# Sequence changes in a three-helix minibinder against a *Dorea* transposase

The most distinctive feature of the site was a phenylalanine in a target loop, with a lysine just before it and two glutamates a short way further on. The target was a PD-(D/E)XK nuclease family transposase from *Dorea*, possibly represented here by a single domain. Every structure and every outcome below was computed, not measured: a model predicted each complex and judged its binding.

Target sequence: MNQRKSLKELNLLDKFLFDEAMDDQENVKTMLDIIFLNTRGKHPELVSPELIELLKYMERSTDEVSGECKSKRIQEMHRRVCQIKASEKTEVKYMQAWEEQIMIRQEGITEGRIEGEKIGRLRGKRELLEKLSDKFSIEQISEMLEIDISELKNIMKEIQNEKYL

Starting binder, 77 residues: SEEEEEIEEIGRRIIEAYRSLKPMYKAAKDGPEEDRQNIANAAVVLIRLSRHKAPKLSSKADEIRNAYIDLMREILR

Structure prediction before any mutation:
């Protein structure tokens, strides 16, 4: 059982903090503005510095990373994220969500038939998963396909074993 | 209402963002790996946002899903 991160240790890519932050429409607008404006430039092949800053901030949502950003929009979003992290109401909500996640995990383990069917569908896409693993990290694949990382690791290990048999 | 208009605008912008990332990724295939990784990470963020807002965007669910599939096809090509 992994030890829980505190609310203050969460980054914007962590599901709980992401969901809390995106309830604020100003944060939603910031995300969409940075992603959308990057794609409307005269040079669509160029990834904007502001998008790079956003991605970096989401991986490490700290005062240090925010202070290194030139984007005032990202700095303003960080201020709103800090307000979320300082809220006692949010802390209680976070503890409750963590507790619920542990209970769901235990139920998922005991329902092995459902997990077997899900794994079977992913084996049918073996070639696709091999191509993805050549291009992307397991974390990216997990997010893109909505597959839990531990289960994705098991599927990839089974594919590897079959390949050498 | 003003709230309904904002939700509709968010839905349109999500669809537009998906549709914009596709040609951006296609153009990046001849460029540095870092660009492709940055675009893939932007797609991950957009996917997370789409899922978070999905209950309020039910009227656009099919269009959002189709845009997501189109982007995934390009990334996987």
């Amino acid at each position: 059982m992994n030890q829980r991160k505190s609310l203050k240790e969460l980054n914007l890519l962590d599901k709980f903090l992401f969901d809390e932050a995106m309830d604020d429409q100003e944060n939603v607008k910031t995300m969409l503005d940075i992603i959308f404006l990057n794609t409307r430039g005269k040079h669509p092949e160029l990834v904007s510095p502001e998008l790079i800053e956003l991605l970096k901030y989401m991986e490490r949502s700290t005062d240090e990373v925010s202070g290194e950003c030139k984007s005032k929009r990202i700095q303003e979003m960080h201020r709103r994220v800090c307000q979320i992290k300082a809220s006692e109401k949010t802390e209680v909500k976070y503890m409750q969500a963590w507790e619920e996640q542990i209970m769901i995990r235990q139920e998922g383990i005991t329902e092995g038939r459902i997990e077997g069917e899900k794994i079977g569908r992913l084996r049918g896409k073996r070639e696709l998963l091999e191509k993805l693993s050549d291009k992307f990290s397991i974390e990216q694949i997990s997010e893109m396909l909505e597959i839990d990382i531990s289960e994705l690791k098991n599927i990839m290990k089974e594919i590897q074993n079959e390949k050498y048999l | 209402s003003e709230e309904e208009e904002e939700i509709e605008e968010i839905g349109r912008r999500i669809i537009e963002a998906y549709r914009s990332l596709k040609p951006m990724y296609k153009a990046a295939k001849d460029g540095p790996e870092e660009d492709r990784q940055n675009i893939a990470n932007a797609a991950v963020v957009l996917i997370r946002l789409s899922r978070h807002k999905a209950p309020k965007l039910s009227s656009k669910a099919d269009e959002i899903r189709n845009a997501y599939i189109d982007l995934m096809r390009e990334i996987l090509r």

The phenylalanine was the target's Phe136, and its neighbours were Lys135, Glu143 and Glu146. Helix 1 of the binder lay along a largely nonpolar stretch including the target's Val28, Leu32, Ile35 and Phe36. Helix 2 crossed the centre of the site, and helix 3 reached Leu128, Leu132 and Phe136. Each design below carried two mutations and was compared with the working design, the best found up to that point.

## 1. E6L and I47V

The first design carried E6L on helix 1 and I47V on helix 2. It ranked about level with the starting binder, which remained the working design. Binder Glu6 had packed against the target's Gln25 and formed a salt bridge with Lys29; Leu6 kept only the Gln25 contact. Val47 packed on the target's Met144, which Ile47 had scarcely reached. A small nonpolar gain may have offset the lost charge pair, though the two effects were not separated.

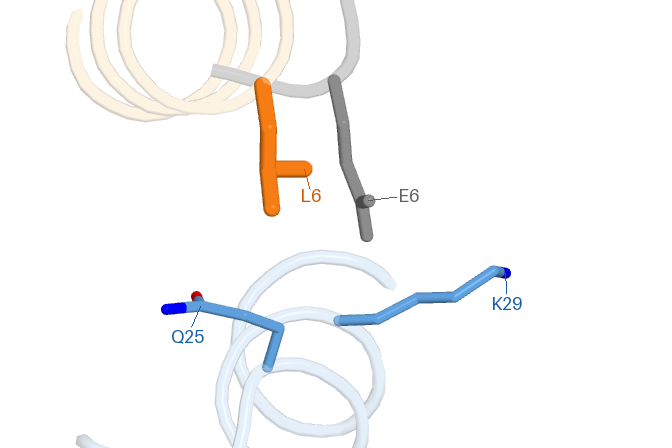
Close-up of E6L with the target's Gln25 and Lys29 (old side chain gray, new one orange, target residues blue). The close-ups each come from a single predicted structure, whose polar contacts are dashed; a bond that most other predictions lack is treated as absent in the text.

## 2. L21W and N38Q

Next came L21W on helix 1 and N38Q on helix 2. The pair was predicted to destabilize the complex strongly, and neither mutation was kept. Binder Leu21 had packed on the target's Ile35, whereas Trp21 held no lasting contact. Gln38 exchanged the target's Val47 and Leu55 for Ile52. Tryptophan was probably too bulky for the place leucine had filled, but this design alone could not apportion the loss.

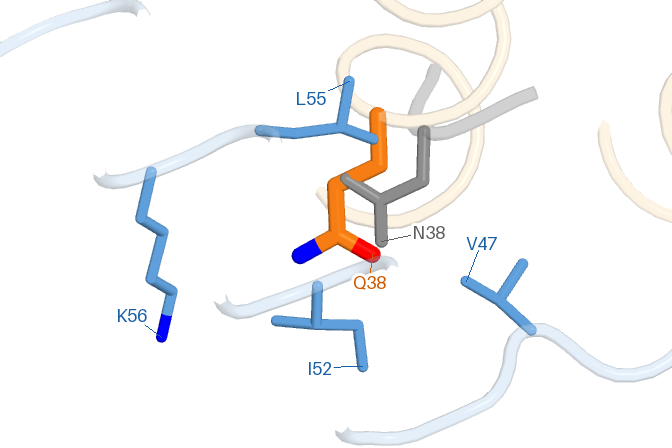
Close-up of N38Q with the target's Val47, Ile52, Leu55 and Lys56.

## 3. Y25G and L76I

Here Y25G on helix 1 was combined with L76I on helix 3. The design ranked worse, so the working design was unchanged. Binder Tyr25 had only grazed the target's Phe136, and Gly25 touched nothing. Ile76 kept Leu128 and Leu132 and added Lys131, Lys135 and Phe136, so its own contacts do not account for the decline. Glycine is flexible and may have loosened helix 1.

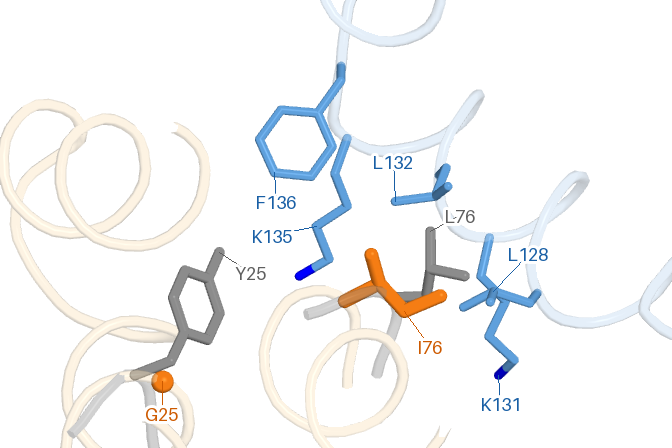
Close-up of Y25G and L76I, the old binder laid onto the new pose, with the target's Leu128, Lys131, Leu132, Lys135 and Phe136.

## 4. L46Y and I75Q

This design introduced L46Y on helix 2 and I75Q on helix 3. It ranked far worse, and both mutations were dropped. In the working design, binder Leu46 lay at the edge of the target's Leu32, while Ile75 packed on Phe136. The model could not place the altered binder reliably, so its new contacts cannot be read. Polar glutamine was plausibly a poor replacement for isoleucine beside Phe136, but the tyrosine may have contributed.

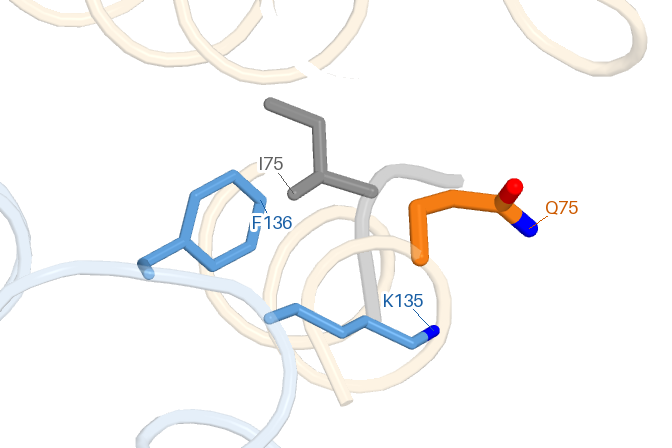
Close-up of I75Q, the variant laid onto the earlier design's pose, with the target's Lys135 and Phe136.

## 5. Q37M and R48P

Two helix 2 positions changed together, through Q37M and R48P. A large destabilization was predicted, and the working design stood. Binder Arg48 had hydrogen-bonded to the backbone of the target's Leu13, packed on Phe18 and paired with the acidic Glu143. Pro48 kept only Phe18. Met37 lost hydrogen bonds to Gln140 and the backbone of Lys135, and the whole binder shifted. Proline disrupts helices and carries no charge, which probably made it costly here.

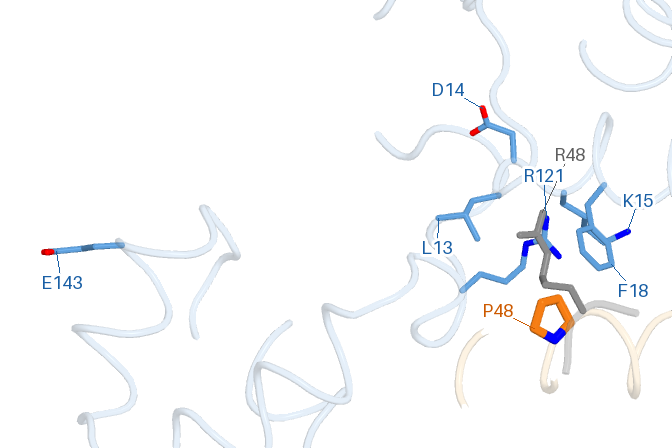
Close-up of R48P with the target's Leu13, Asp14, Lys15, Phe18, Arg121 and Glu143.

## 6. I10W and R77Y

The sixth design joined I10W on helix 1 to R77Y at the binder's C-terminal end. It was predicted to destabilize the complex, and the working design was retained. Trp10 added the target's Gln25 and Leu32 to the Val28 contact made by Ile10. Tyr77 packed on Lys131, but the hydrogen bond from the backbone of Arg77 to Lys135 disappeared, as did the salt bridge between binder Glu6 and the target's Lys29. Extra contact at position 10 did not bring a better rank, and the cause remained unresolved.

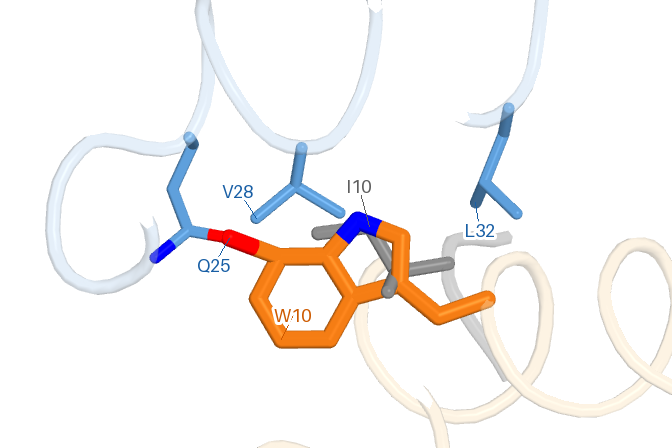
Close-up of I10W with the target's Gln25, Val28 and Leu32.

## 7. A17M and R51K

A17M on helix 1 was tested with R51K on helix 2. The result ranked far worse, leaving the working design as before. Met17 packed on the target's Leu32, Ile35 and Phe36, where Ala17 had made little contact. Lys51 still packed on Glu146 and hydrogen-bonded to a backbone, now that of Met144 instead of Glu143, but the salt bridge with Glu146 was gone. The longer side chain at position 17 may have crowded helix 1, since neighbouring Ile14 lost its hold on Leu32.

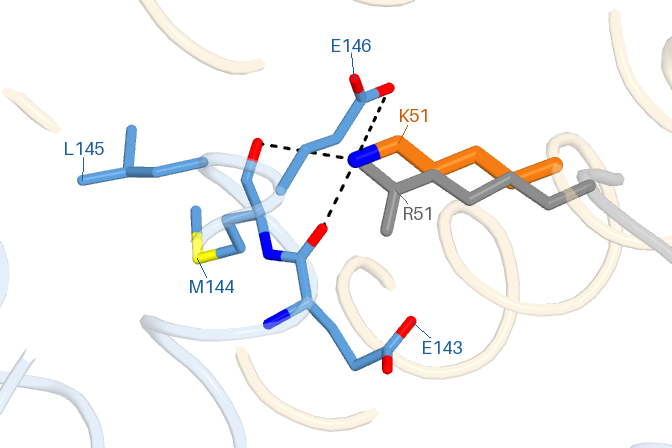
Close-up of R51K with the target's Glu143, Met144, Leu145 and Glu146.

## 8. I14M and M24Q

Both mutations in this design, I14M and M24Q, lay on helix 1. It ranked better, and the two were carried forward in a new working design. Met14 packed on the target's Leu32 just as Ile14 had. Binder Met24 had packed on Thr39 and Val47; Gln24 kept Thr39 and hydrogen-bonded to the Asn38 side chain and to the backbones of Asn38, Pro44 and Leu46. A polar side chain probably suited this cluster of polar groups better than methionine.

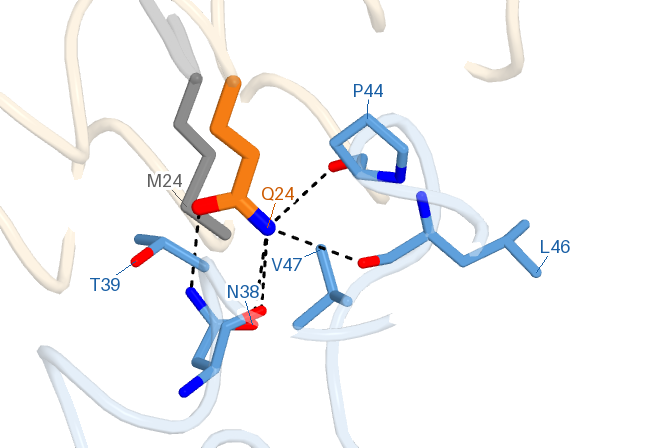
Close-up of M24Q with the target's Asn38, Thr39, Pro44, Leu46 and Val47.

## 9. A27V and A42E

On the updated background, A27V on helix 1 accompanied A42E on helix 2. The pair was predicted to be strongly destabilizing and was discarded. Val27 kept the contact of Ala27 with the target's Glu45. Glu42 reached Ile35 as well as Leu51, the residue Ala42 had packed on. Placing a negative charge against these two nonpolar residues was probably unfavourable, although binder Glu6 also lost its contacts with Lys29.

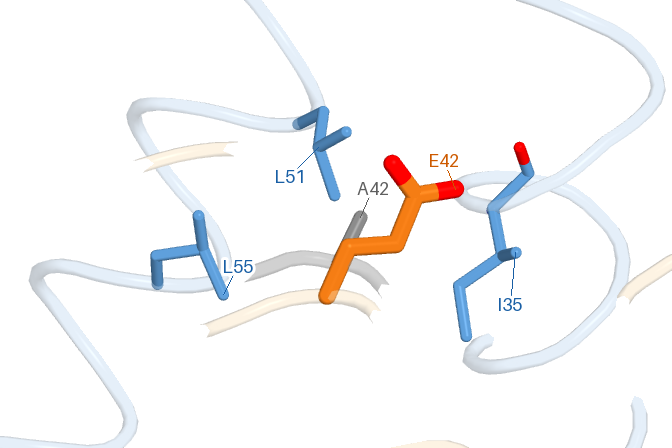
Close-up of A42E with the target's Ile35, Leu51 and Leu55.

## 10. M14I and N38Q

This design returned position 14 to isoleucine with M14I and brought back N38Q. Its rank was essentially unchanged, and the working design kept Met14 and Asn38. Ile14 still packed on the target's Leu32, and Gln38 held the same Val47 and Leu55 as Asn38. The similar chemistry at both positions fits the small effect. Since N38Q was tolerated here, L21W becomes the likelier source of the earlier loss in the second design.

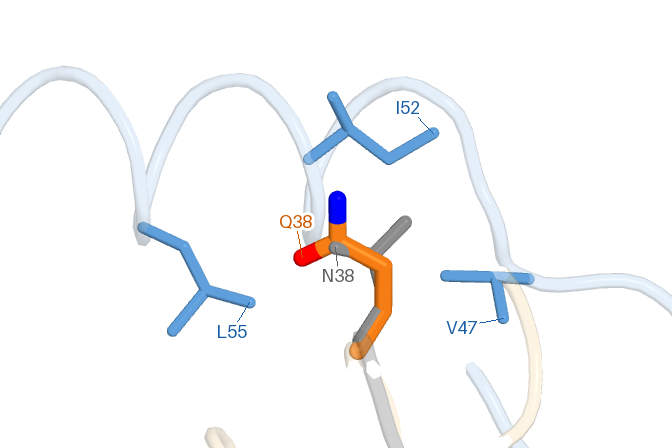
Close-up of N38Q with the target's Val47, Ile52 and Leu55.

## 11. M14W and S20L

Helix 1 was altered twice, by M14W and S20L. The design ranked far worse and was not adopted. Trp14 still packed on the target's Leu32, and Leu20 on Phe36 and Thr39, exactly as the residues they replaced had done. Elsewhere, hydrogen bonds from binder Gln24, Tyr25 and Gln37 were lost. The larger side chains may have disturbed the seating of the helix.

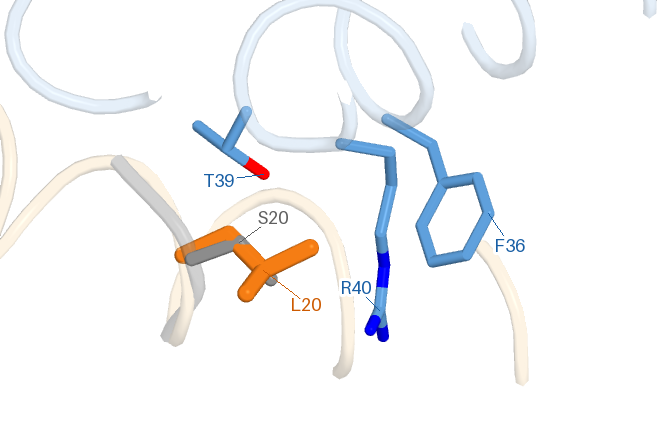
Close-up of S20L with the target's Phe36, Thr39 and Arg40.

## 12. A40R and R51N

A40R and R51N both changed helix 2. Together they were predicted to stabilize the complex, and both entered the working design. Ala40 had packed on the target's Phe136; Arg40 kept that contact, packed on Lys135 and hydrogen-bonded to its backbone, despite the like charges. Asn51 gave up the salt bridge with Glu146 but preserved the packing there and the hydrogen bond to the backbone of Met144. The longer reach of Arg40 may have helped, but the mutations were never tested apart.

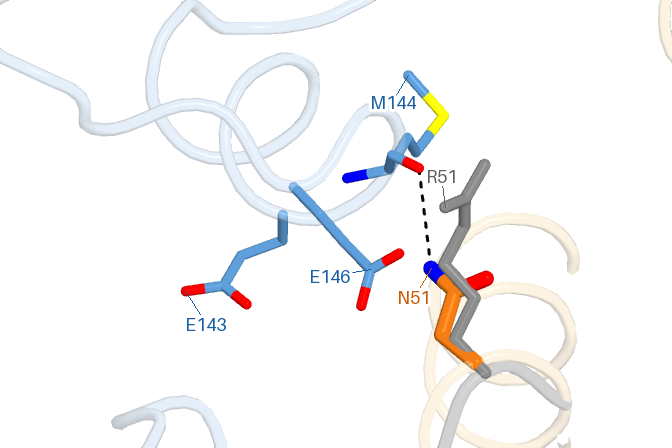
Close-up of R51N with the target's Glu143, Met144 and Glu146.

## 13. V44E and L46Y

V44E and L46Y followed, again on helix 2. The design ranked far worse, so Val44 and Leu46 stayed. Val44 had packed on the target's Phe136, Gln140 and Met144. Glu44 gained a salt bridge with Lys135 but lost all three, and the binder shifted as Arg40 let go of Lys135. The new charge pair evidently did not compensate in the model. Tyr46 retained only the slight contacts of Leu46.

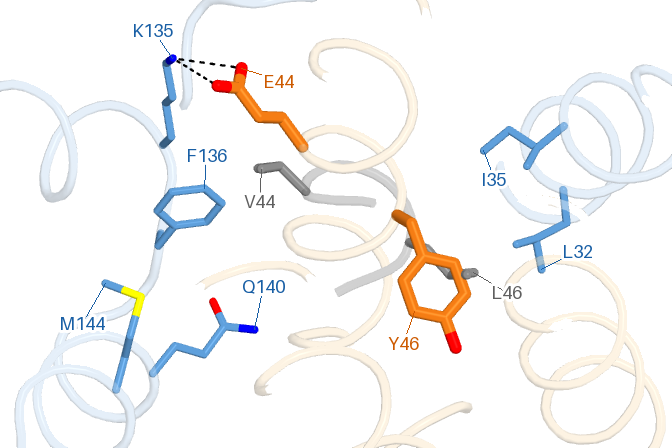
Close-up of V44E and L46Y with the target's Leu32, Ile35, Lys135, Phe136, Gln140 and Met144.

## 14. E5R and N38H

E5R on helix 1 was paired with N38H on helix 2. No meaningful change in rank was predicted, and the working design was left alone. Position 5 touched nothing on the target with either residue. His38 kept Val47 and Leu55 and added Ile52, a modest difference consistent with the result.

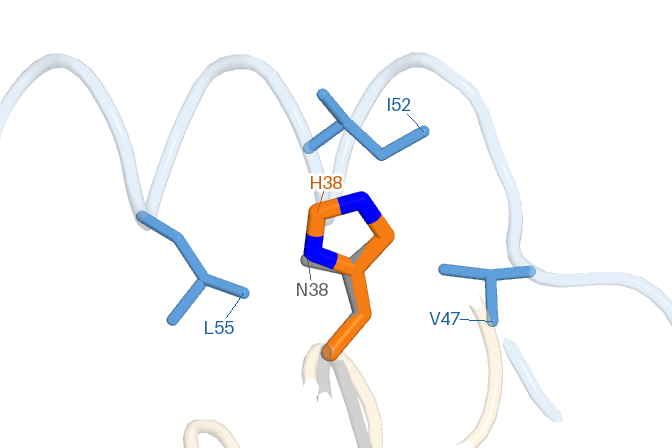
Close-up of N38H with the target's Val47, Ile52 and Leu55.

## 15. L21N and R40F

The last design combined L21N on helix 1 with R40F on helix 2. It was predicted to be strongly destabilizing, and neither mutation was accepted. Asn21 left the target's Ile35 for Leu37, while Phe40 lost every contact Arg40 had made with Lys135 and Phe136. Binder Gln24 also lost several of its contacts. Polar asparagine was probably a poor match for the nonpolar surface leucine had covered, though the share of each mutation is unknown.

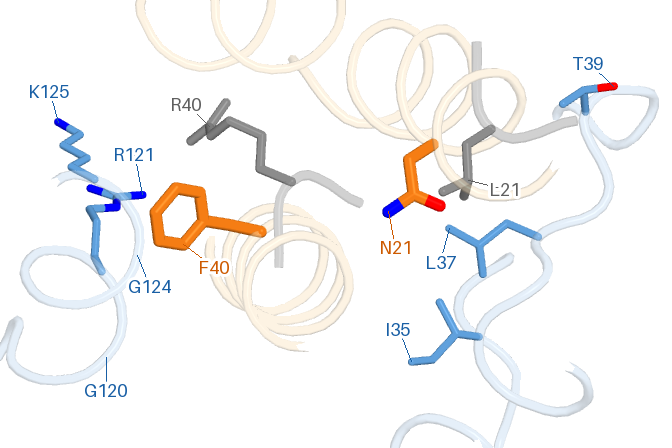
Close-up of L21N and R40F with the target's Ile35, Leu37, Thr39, Gly120, Arg121, Gly124 and Lys125.

## The final design

The best design overall was the twelfth, carrying I14M, M24Q, A40R and R51N. It ranked far better than the starting binder, with a confidently predicted interface.

Final binder sequence: SEEEEEIEEIGRRMIEAYRSLKPQYKAAKDGPEEDRQNIRNAAVVLIRLSNHKAPKLSSKADEIRNAYIDLMREILR

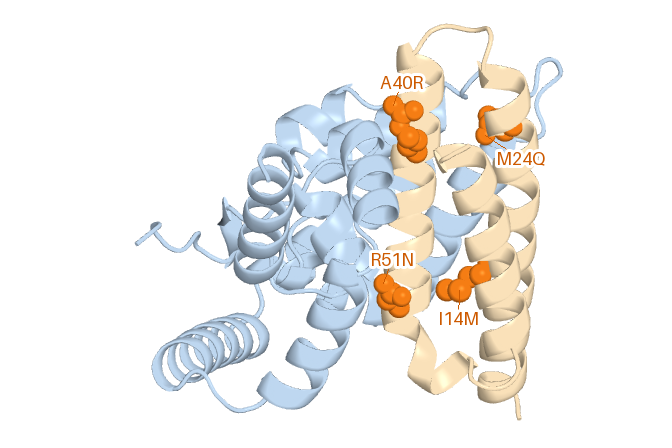
The whole final complex, target pale blue and binder pale orange, with the side chains that differ from the start as orange spheres.

## What this target wants from a binder

The predictions favoured a nonpolar helix 1 face against the target's Val28, Leu32 and Ile35. Leucine served best at position 21, as both designs replacing it ranked far worse. Isoleucine and methionine appeared interchangeable at position 14; tryptophan there came with a large loss. Position 24 favoured a polar side chain able to hydrogen-bond around Asn38 to Leu46 of the target, and glutamine filled that role.

On helix 2, the predictions favoured small alanine at position 42 and nonpolar valine at 44, with glutamate best avoided at both. Arginine at 48 suited Glu143, and proline there is a poor prospect. Arginine at 40 was favoured beside Lys135 and Phe136, and asparagine was acceptable at 51, although these two gains arrived together. Position 38 tolerated glutamine and histidine. On helix 3, isoleucine at 75 is the safer choice against Phe136. Because every design changed two residues, these preferences remain provisional, and added contact or a new salt bridge alone did not ensure a better prediction.